Student: The target is an EVE domain-containing protein from Rhodobacterales: MVKLVLLHKADSIYEDEPDVVYDFPRSYLKSVEEAVGDWVVYYEPVKAGPRGYFAVAKIERVIPKPGADGRFLAMIAPGTFLPFDREVPRLLGGRPMEAALTEPDGTPKRGGAVQLAVRRLPEVDFARIVNLGLPQELERIEATRYDPEPAALDEGRSPSSARFSSD

The starting design is a 63-residue minibinder: MAYKMTKKEKAEFLKDLAKSNGLTPEEYEKFKKLFEKGDDRTVIRAVLAFLAERALEKAKKKR

This is the structural model for those sequences.
Amino acid sequence: MVKLVLLHKADSIYEDEPDVVYDFPRSYLKSVEEAVGDWVVYYEPVKAGPRGYFAVAKIERVIPKPGADGRFLAMIAPGTFLPFDREVPRLLGGRPMEAALTEPDGTPKRGGAVQLAVRRLPEVDFARIVNLGLPQELERIEATRYDPEPAALDEGRSPSSARFSSD
Amino acid sequence: MAYKMTKKEKAEFLKDLAKSNGLTPEEYEKFKKLFEKGDDRTVIRAVLAFLAERALEKAKKKR
Repeated sequence: MVKLVLLHKADSIYEDEPDVVYDFPRSYLKSVEEAVGDWVVYYEPVKAGPRGYFAVAKIERVIPKPGADGRFLAMIAPGTFLPFDREVPRLLGGRPMEAALTEPDGTPKRGGAVQLAVRRLPEVDFARIVNLGLPQELERIEATRYDPEPAALDEGRSPSSARFSSD
Repeated sequence: MAYKMTKKEKAEFLKDLAKSNGLTPEEYEKFKKLFEKGDDRTVIRAVLAFLAERALEKAKKKR
């Protein structure tokens, strides 16, 4: 299984509903099939709206698109579309979030790879994007559930990690 | 109005996570308990955030 970035445009002429389905051509079929049962990150390019990674979702299965030869649908597992609290930018400190878009010196690649609608995403890159886009709430939920005394509820401990504002 | 996962869907979600990310028995039981008591979407978000942090900590040790 592999993780992917999926380009989503708000003004797409395809019937994309990011919490239900992703419509794509045969050229990406192998990559999307390899991602079945795993997570993808949605990216919206600046041309269609705010530029950034804006959500994750889990691919449940792939089917041929009815009535559209050469098109396929990646079906999203119900309940697994998770919008980020804040969009994660493509570049952080001038360096791309995706290794596939990064030159060996850390600068952005130019050309064809930047334009692919479906890109393979290394586990560490997925983790960086998710760490920036989703809040660290697991320990807070546990503390609330297992801490009956109000005074202990506000210990303020959280995992040590870098947090970024994308204003 | 928000989608609610069935018991079967929650079990499949955890099973898939164990295969793709590797869960310790403690992590598996912790996430299962969170699904029993928390809102499904909030739990899934928290689980992914935890696994992302775990992956980044592992990557630091490899450098």

How does it sit?

Tutor: The structures and binding effects are computed, not measured, and may be mistaken. The binder's third helix lies across a hydrophobic patch formed by target Trp39, Leu82, Val130 and Leu134, with binder Arg45 forming a salt bridge to target Asp85. The first helix reaches target Trp39 and Lys58, and the second meets target Leu138 and Glu142.

Student: The first round is D16L/A46R/L56A. What do those residues touch?

Tutor: Binder Asp16 pairs with target Lys58, Ala46 rests on target Glu137 and Leu138, and Leu56 on target Ala127, Arg128 and Asn131. The variant is expected to be a much weaker binder. It has no reliable pose, so the lost salt bridge, crowding by arginine and reduced packing are only possible causes.

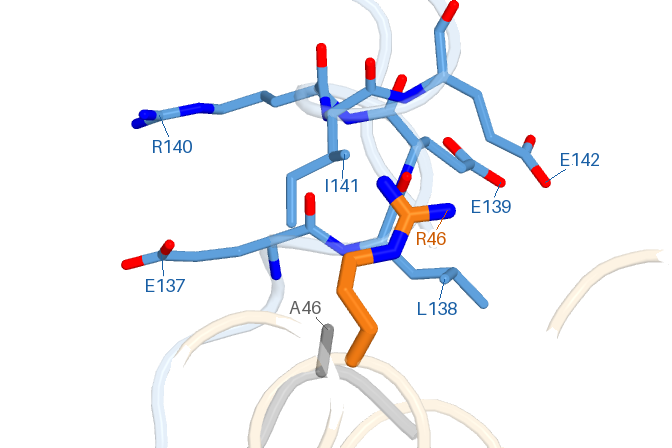
A46R near target Glu137 and Leu138, with the old side chain gray, the new one orange and target residues blue. Dashes in these pictures mark polar contacts in a single prediction; the text counts only contacts that most of the models share.

Student: What about N21V/E53F?

Tutor: Binder Asn21 only grazes target Lys3, as Glu53 does target Asn131 and Gln136. A much weaker binder is expected, and its placement is uncertain. Such slight contacts don't explain the loss.

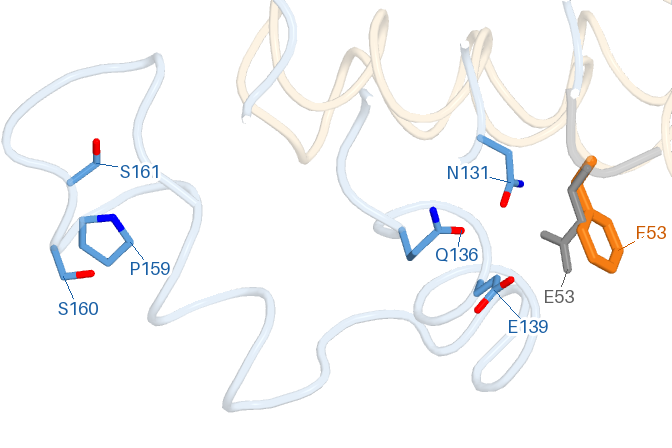
E53F beside target Asn131 and Gln136.

Student: And L48Y/L56F?

Tutor: Binder Leu48 leans on target Trp39, and Leu56 on the target helix around Ala127. This is expected to be a far weaker binder. No dependable pose emerges; perhaps one or both rings are too bulky for the space a leucine fills.

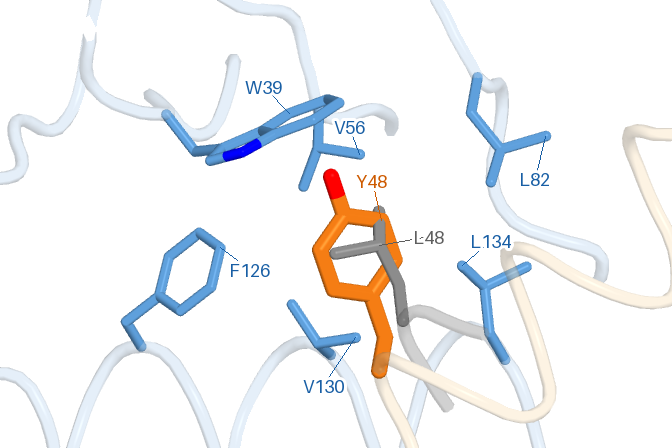
L48Y among target Trp39, Val56, Leu82 and Leu134.

Student: How does A52V/E53L/L56A fare?

Tutor: Binder Ala52 sits against target Ala127 and Val130, Glu53 brushes target Asn131, and Leu56 lies along that same helix. The prediction is a much weaker binder, with no settled pose. Branched valine might push the helices apart, though the other changes could matter as much.

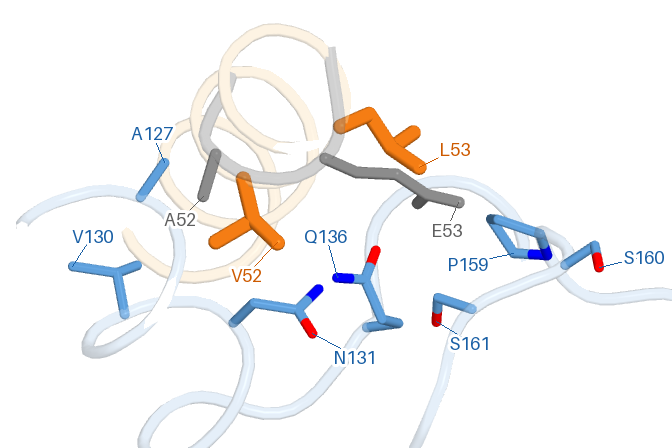
A52V/E53L facing target Ala127, Val130 and Asn131.

Student: What happens with M1F/A49L?

Tutor: Binder Met1 has no lasting contact, while Ala49 touches target Gln136 and makes a backbone hydrogen bond to it. This variant is expected to be a stronger binder and becomes the working design. Leu49 meets target Leu134 and Gln136, while Phe1 stays free. The pose shifts: binder Met5, Glu9 and Phe13 gain contacts on the target loop from Pro78 to Thr80, and the second helix leaves target Leu138 and Glu142. Extra hydrophobic packing may reseat the binder, but neither change is tested alone.

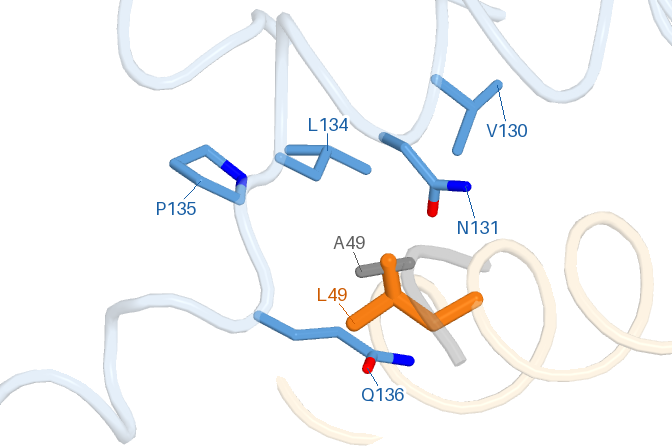
A49L beside target Leu134 and Gln136.

Student: From there, what does A2Q/L48A do?

Tutor: Binder Ala2 has no steady partner, whereas Leu48 now nestles among target Trp39, Val56, Leu82 and Leu134. Expect a far weaker binder. Gln2 stays free and Ala48 hardly reaches the pocket, although a shifted pose brings binder Ile44 to target Thr80 and Val47 to target Trp39. An underfilled hydrophobic pocket is the likely cost.

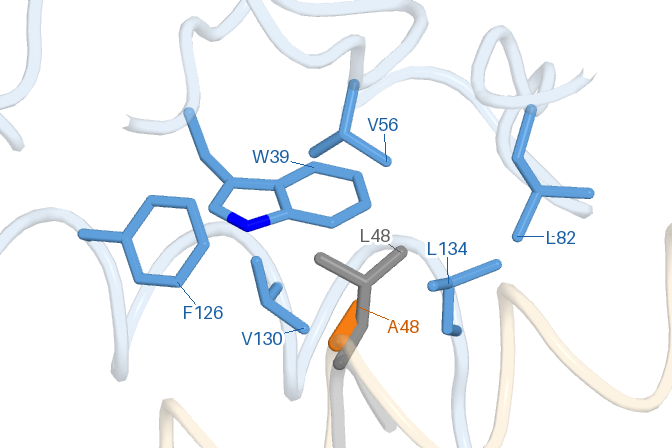
L48A among target Trp39, Val56, Phe126 and Leu134.

Student: What about E9I/R45A?

Tutor: Binder Glu9 rests on target Pro78. Arg45 pairs with target Asp85, lies against Leu134 and hydrogen-bonds to the backbone of Pro135. The result is expected to be a weaker binder. Ile9 keeps target Pro78, and Ala45 touches target Glu137. As the pose moves, binder Arg41 takes over the salt bridge, but Tyr3 and Phe13 lose contacts with the target's Pro78 loop. The substitute bridge apparently cannot replace everything Arg45 supplies.

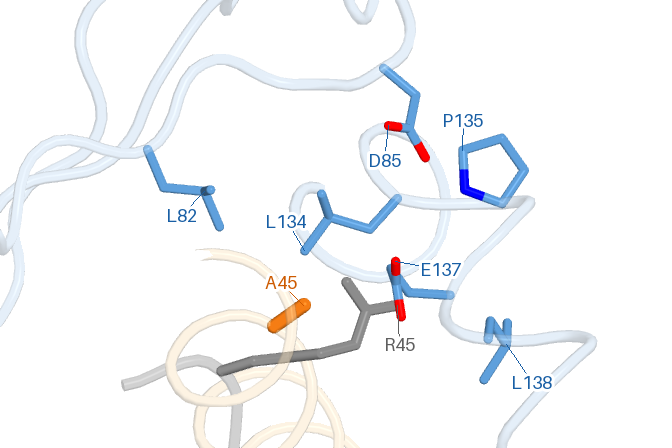
R45A near target Asp85, Leu134, Pro135 and Glu137.

Student: And R45L/L48Q/A52L?

Tutor: Binder Arg45 holds target Asp85, Leu48 fills the pocket beside target Trp39, and Ala52 faces target Ala127 and Val130. A much weaker binder is predicted, without a trustworthy pose. Losing a charge pair, burying a polar amide and crowding a close helix contact could each contribute.

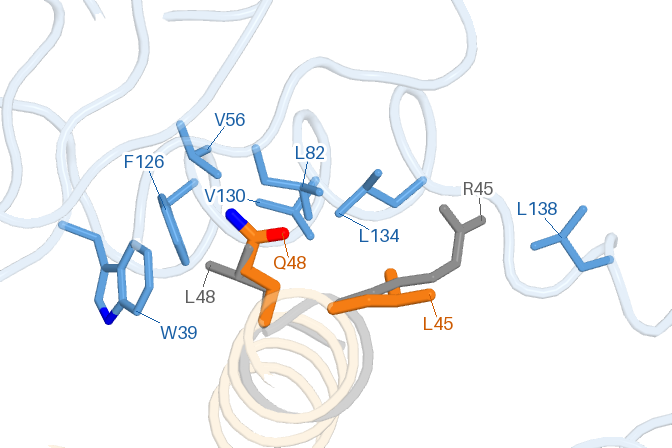
R45L/L48Q with target Trp39, Leu82 and Leu134.

Student: What comes of S20L/R41L?

Tutor: Binder Ser20 skims target Met1, and Arg41 lies over target Leu82 and Pro83. This one is expected to be a far weaker binder and cannot be placed reliably. Leucine may lack the reach or charge that suits position 41, although its effect cannot be separated from S20L.

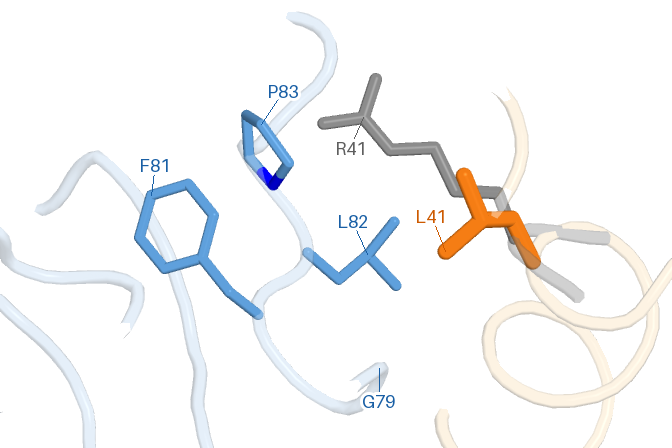
R41L beside target Leu82 and Pro83.

Student: How about R41Y/A52E?

Tutor: Binder Arg41 covers that same target loop, and Ala52 sits close to target Ala127 and Val130. The expectation is a much weaker binder, with the pose unresolved. Glutamate would put a larger, charged group against nonpolar side chains, and replacing the arginine may add to the cost.

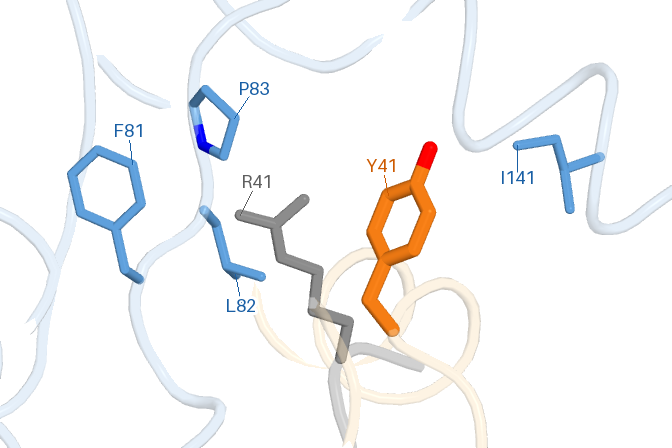
R41Y near target Phe81, Leu82 and Pro83.

Student: What does A2Q/Y3K/L51I do?

Tutor: Binder Ala2 is free, Tyr3 rests on target Pro78 and Gly79, and Leu51 on target Trp39. It is expected to be about as strong a binder, so the working design stays. Gln2 hydrogen-bonds to the backbone of target Gly79, Thr80 and Phe81, Lys3 scarcely reaches Gly79, and Ile51 keeps Trp39. Binder Arg41 loses target Pro83. The gains and losses may simply cancel.

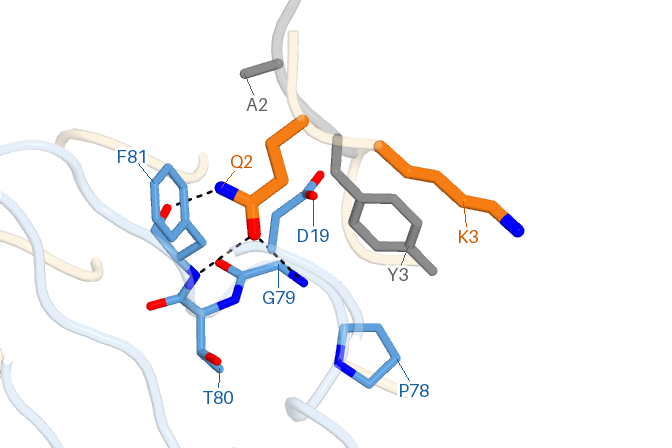
A2Q/Y3K along target Pro78, Gly79, Thr80 and Phe81.

Student: And F1S/A2Q/S20K?

Tutor: Binder Phe1 and Ala2 have no stable contacts, and Ser20 only brushes target Met1. A stronger binder is expected, and all three changes enter the working design. The pose shifts and Lys20 lies against target Met1, while Ser1 and Gln2 remain unengaged. Lysine's long carbon chain plausibly supplies packing that serine cannot, but this round does not isolate it.

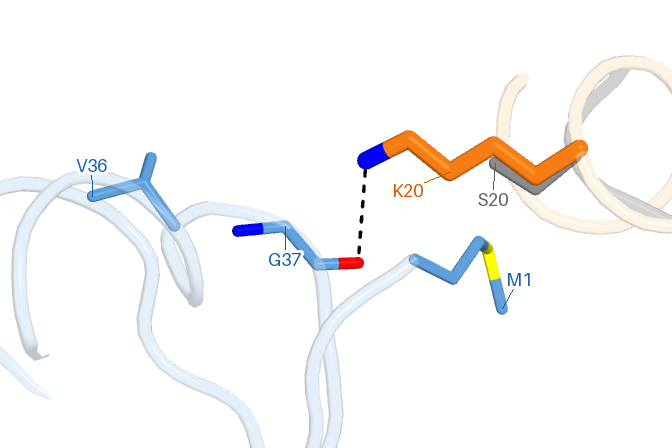
S20K near target Met1, Val36 and Gly37.

Student: On that design, what about R41K/L56M?

Tutor: Binder Arg41 contacts target Leu82 and Pro83, and Leu56 now touches target Ala127. Predicted binding is essentially unchanged, and neither change is kept. Lys41 retains target Leu82, while Met56 spans target Val124 and Ala127. Both probably preserve what matters: a long cationic chain at 41 and a flexible hydrophobic one at 56.

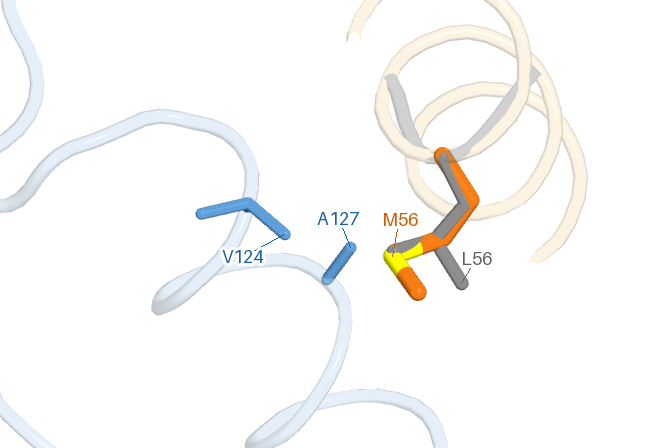
L56M beside target Val124 and Ala127.

Student: How does R41E/A55R turn out?

Tutor: Binder Arg41 sits on target Leu82 and Pro83, and Ala55 against target Glu123. The variant is expected to be a much weaker binder, with no credible pose. Glutamate might be repelled by target Asp85, or arginine might be too large at 55 despite the acid opposite.

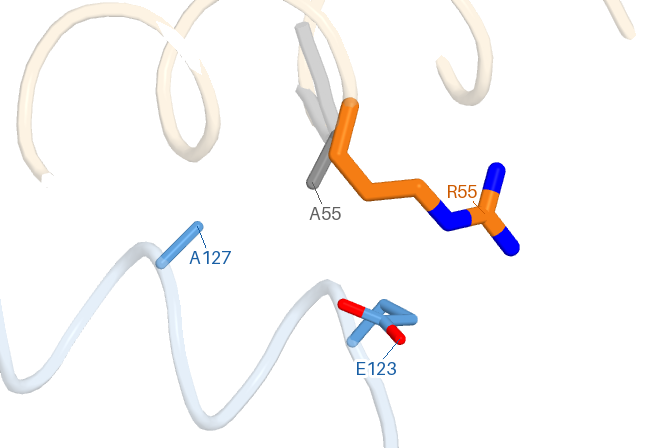
A55R near target Glu123 and Ala127.

Student: What about M5L/A55Y?

Tutor: Binder Met5 touches target Gly79, and Ala55 target Glu123. Here a weaker binder is expected. Leu5 keeps its contact, while Tyr55 hydrogen-bonds to target Lys3 and presses against it, Glu123, Phe126 and Ala127. Other gains include a salt bridge from binder Lys58 to target Glu123, though binder Glu9 loses target Pro78. These mostly added contacts don't explain the decline.

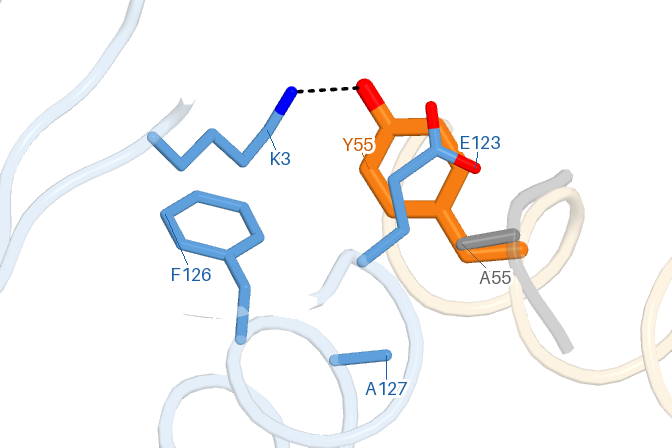
A55Y among target Lys3, Glu123, Phe126 and Ala127.

Student: And Q2N/I44F?

Tutor: Binder Gln2 has no regular partner, and Ile44 fits against target Trp39 and Leu82. This is expected to be a far weaker binder. Asn2 stays free, while Phe44 meets target Gly79 and Thr80 instead. Binder Met5 and Glu9 lose that loop, and Leu51 loses target Trp39. The ring probably fits poorly in isoleucine's place and disturbs the surrounding packing.

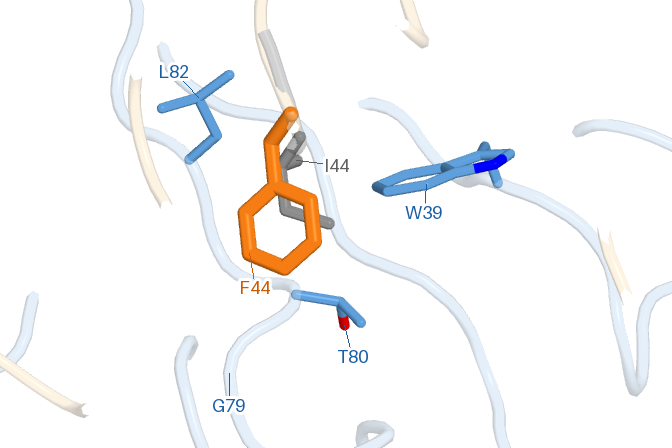
I44F with target Trp39, Gly79, Thr80 and Leu82.

Student: Which design comes out best overall?

Tutor: The working design, carrying M1S/A2Q/S20K/A49L: SQYKMTKKEKAEFLKDLAKKNGLTPEEYEKFKKLFEKGDDRTVIRAVLLFLAERALEKAKKKR

It is expected to be a much stronger binder than the starting design, and its interface is modelled with confidence.

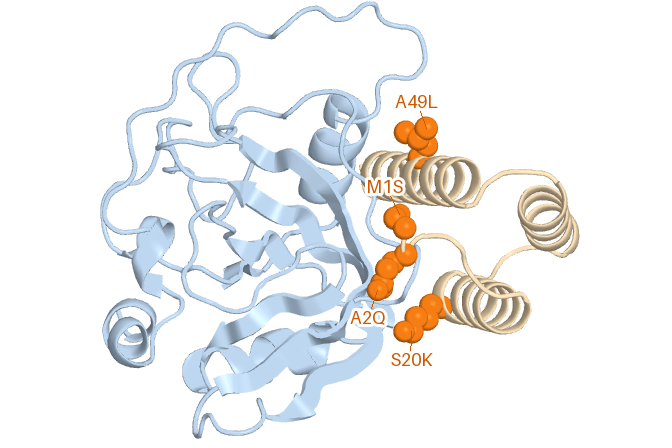
The final complex, with the target pale blue, the binder pale orange and side chains that differ from the start as orange spheres.

Student: So what does this target want from a binder?

Tutor: The predictions favor a helix with medium-sized aliphatic side chains on the hydrophobic patch: binder Ile44 against target Trp39 and Leu82, Leu48 in the adjoining pocket, and leucine or isoleucine at 51 on Trp39. Leu49 and Lys20 each arrive with a predicted gain, though alongside other changes, and Leu49 is not among the final design's main contacts.

Around that core, they favor binder Arg45 paired with target Asp85, arginine or lysine at 41, alanine at 52 and 55 facing the target helix, and leucine or methionine at 56. On the first helix, Phe13 adds cover for target Trp39, and Asp16 pairs with target Lys58.

They disfavor aromatic rings at 44 and 48, a small or polar residue at 48, larger side chains at 52 and 55, and loss of positive charge at 41 or 45. Since every round combines changes, these preferences remain inferences, best supported where different replacements point the same way, as at 41, 48 and 52.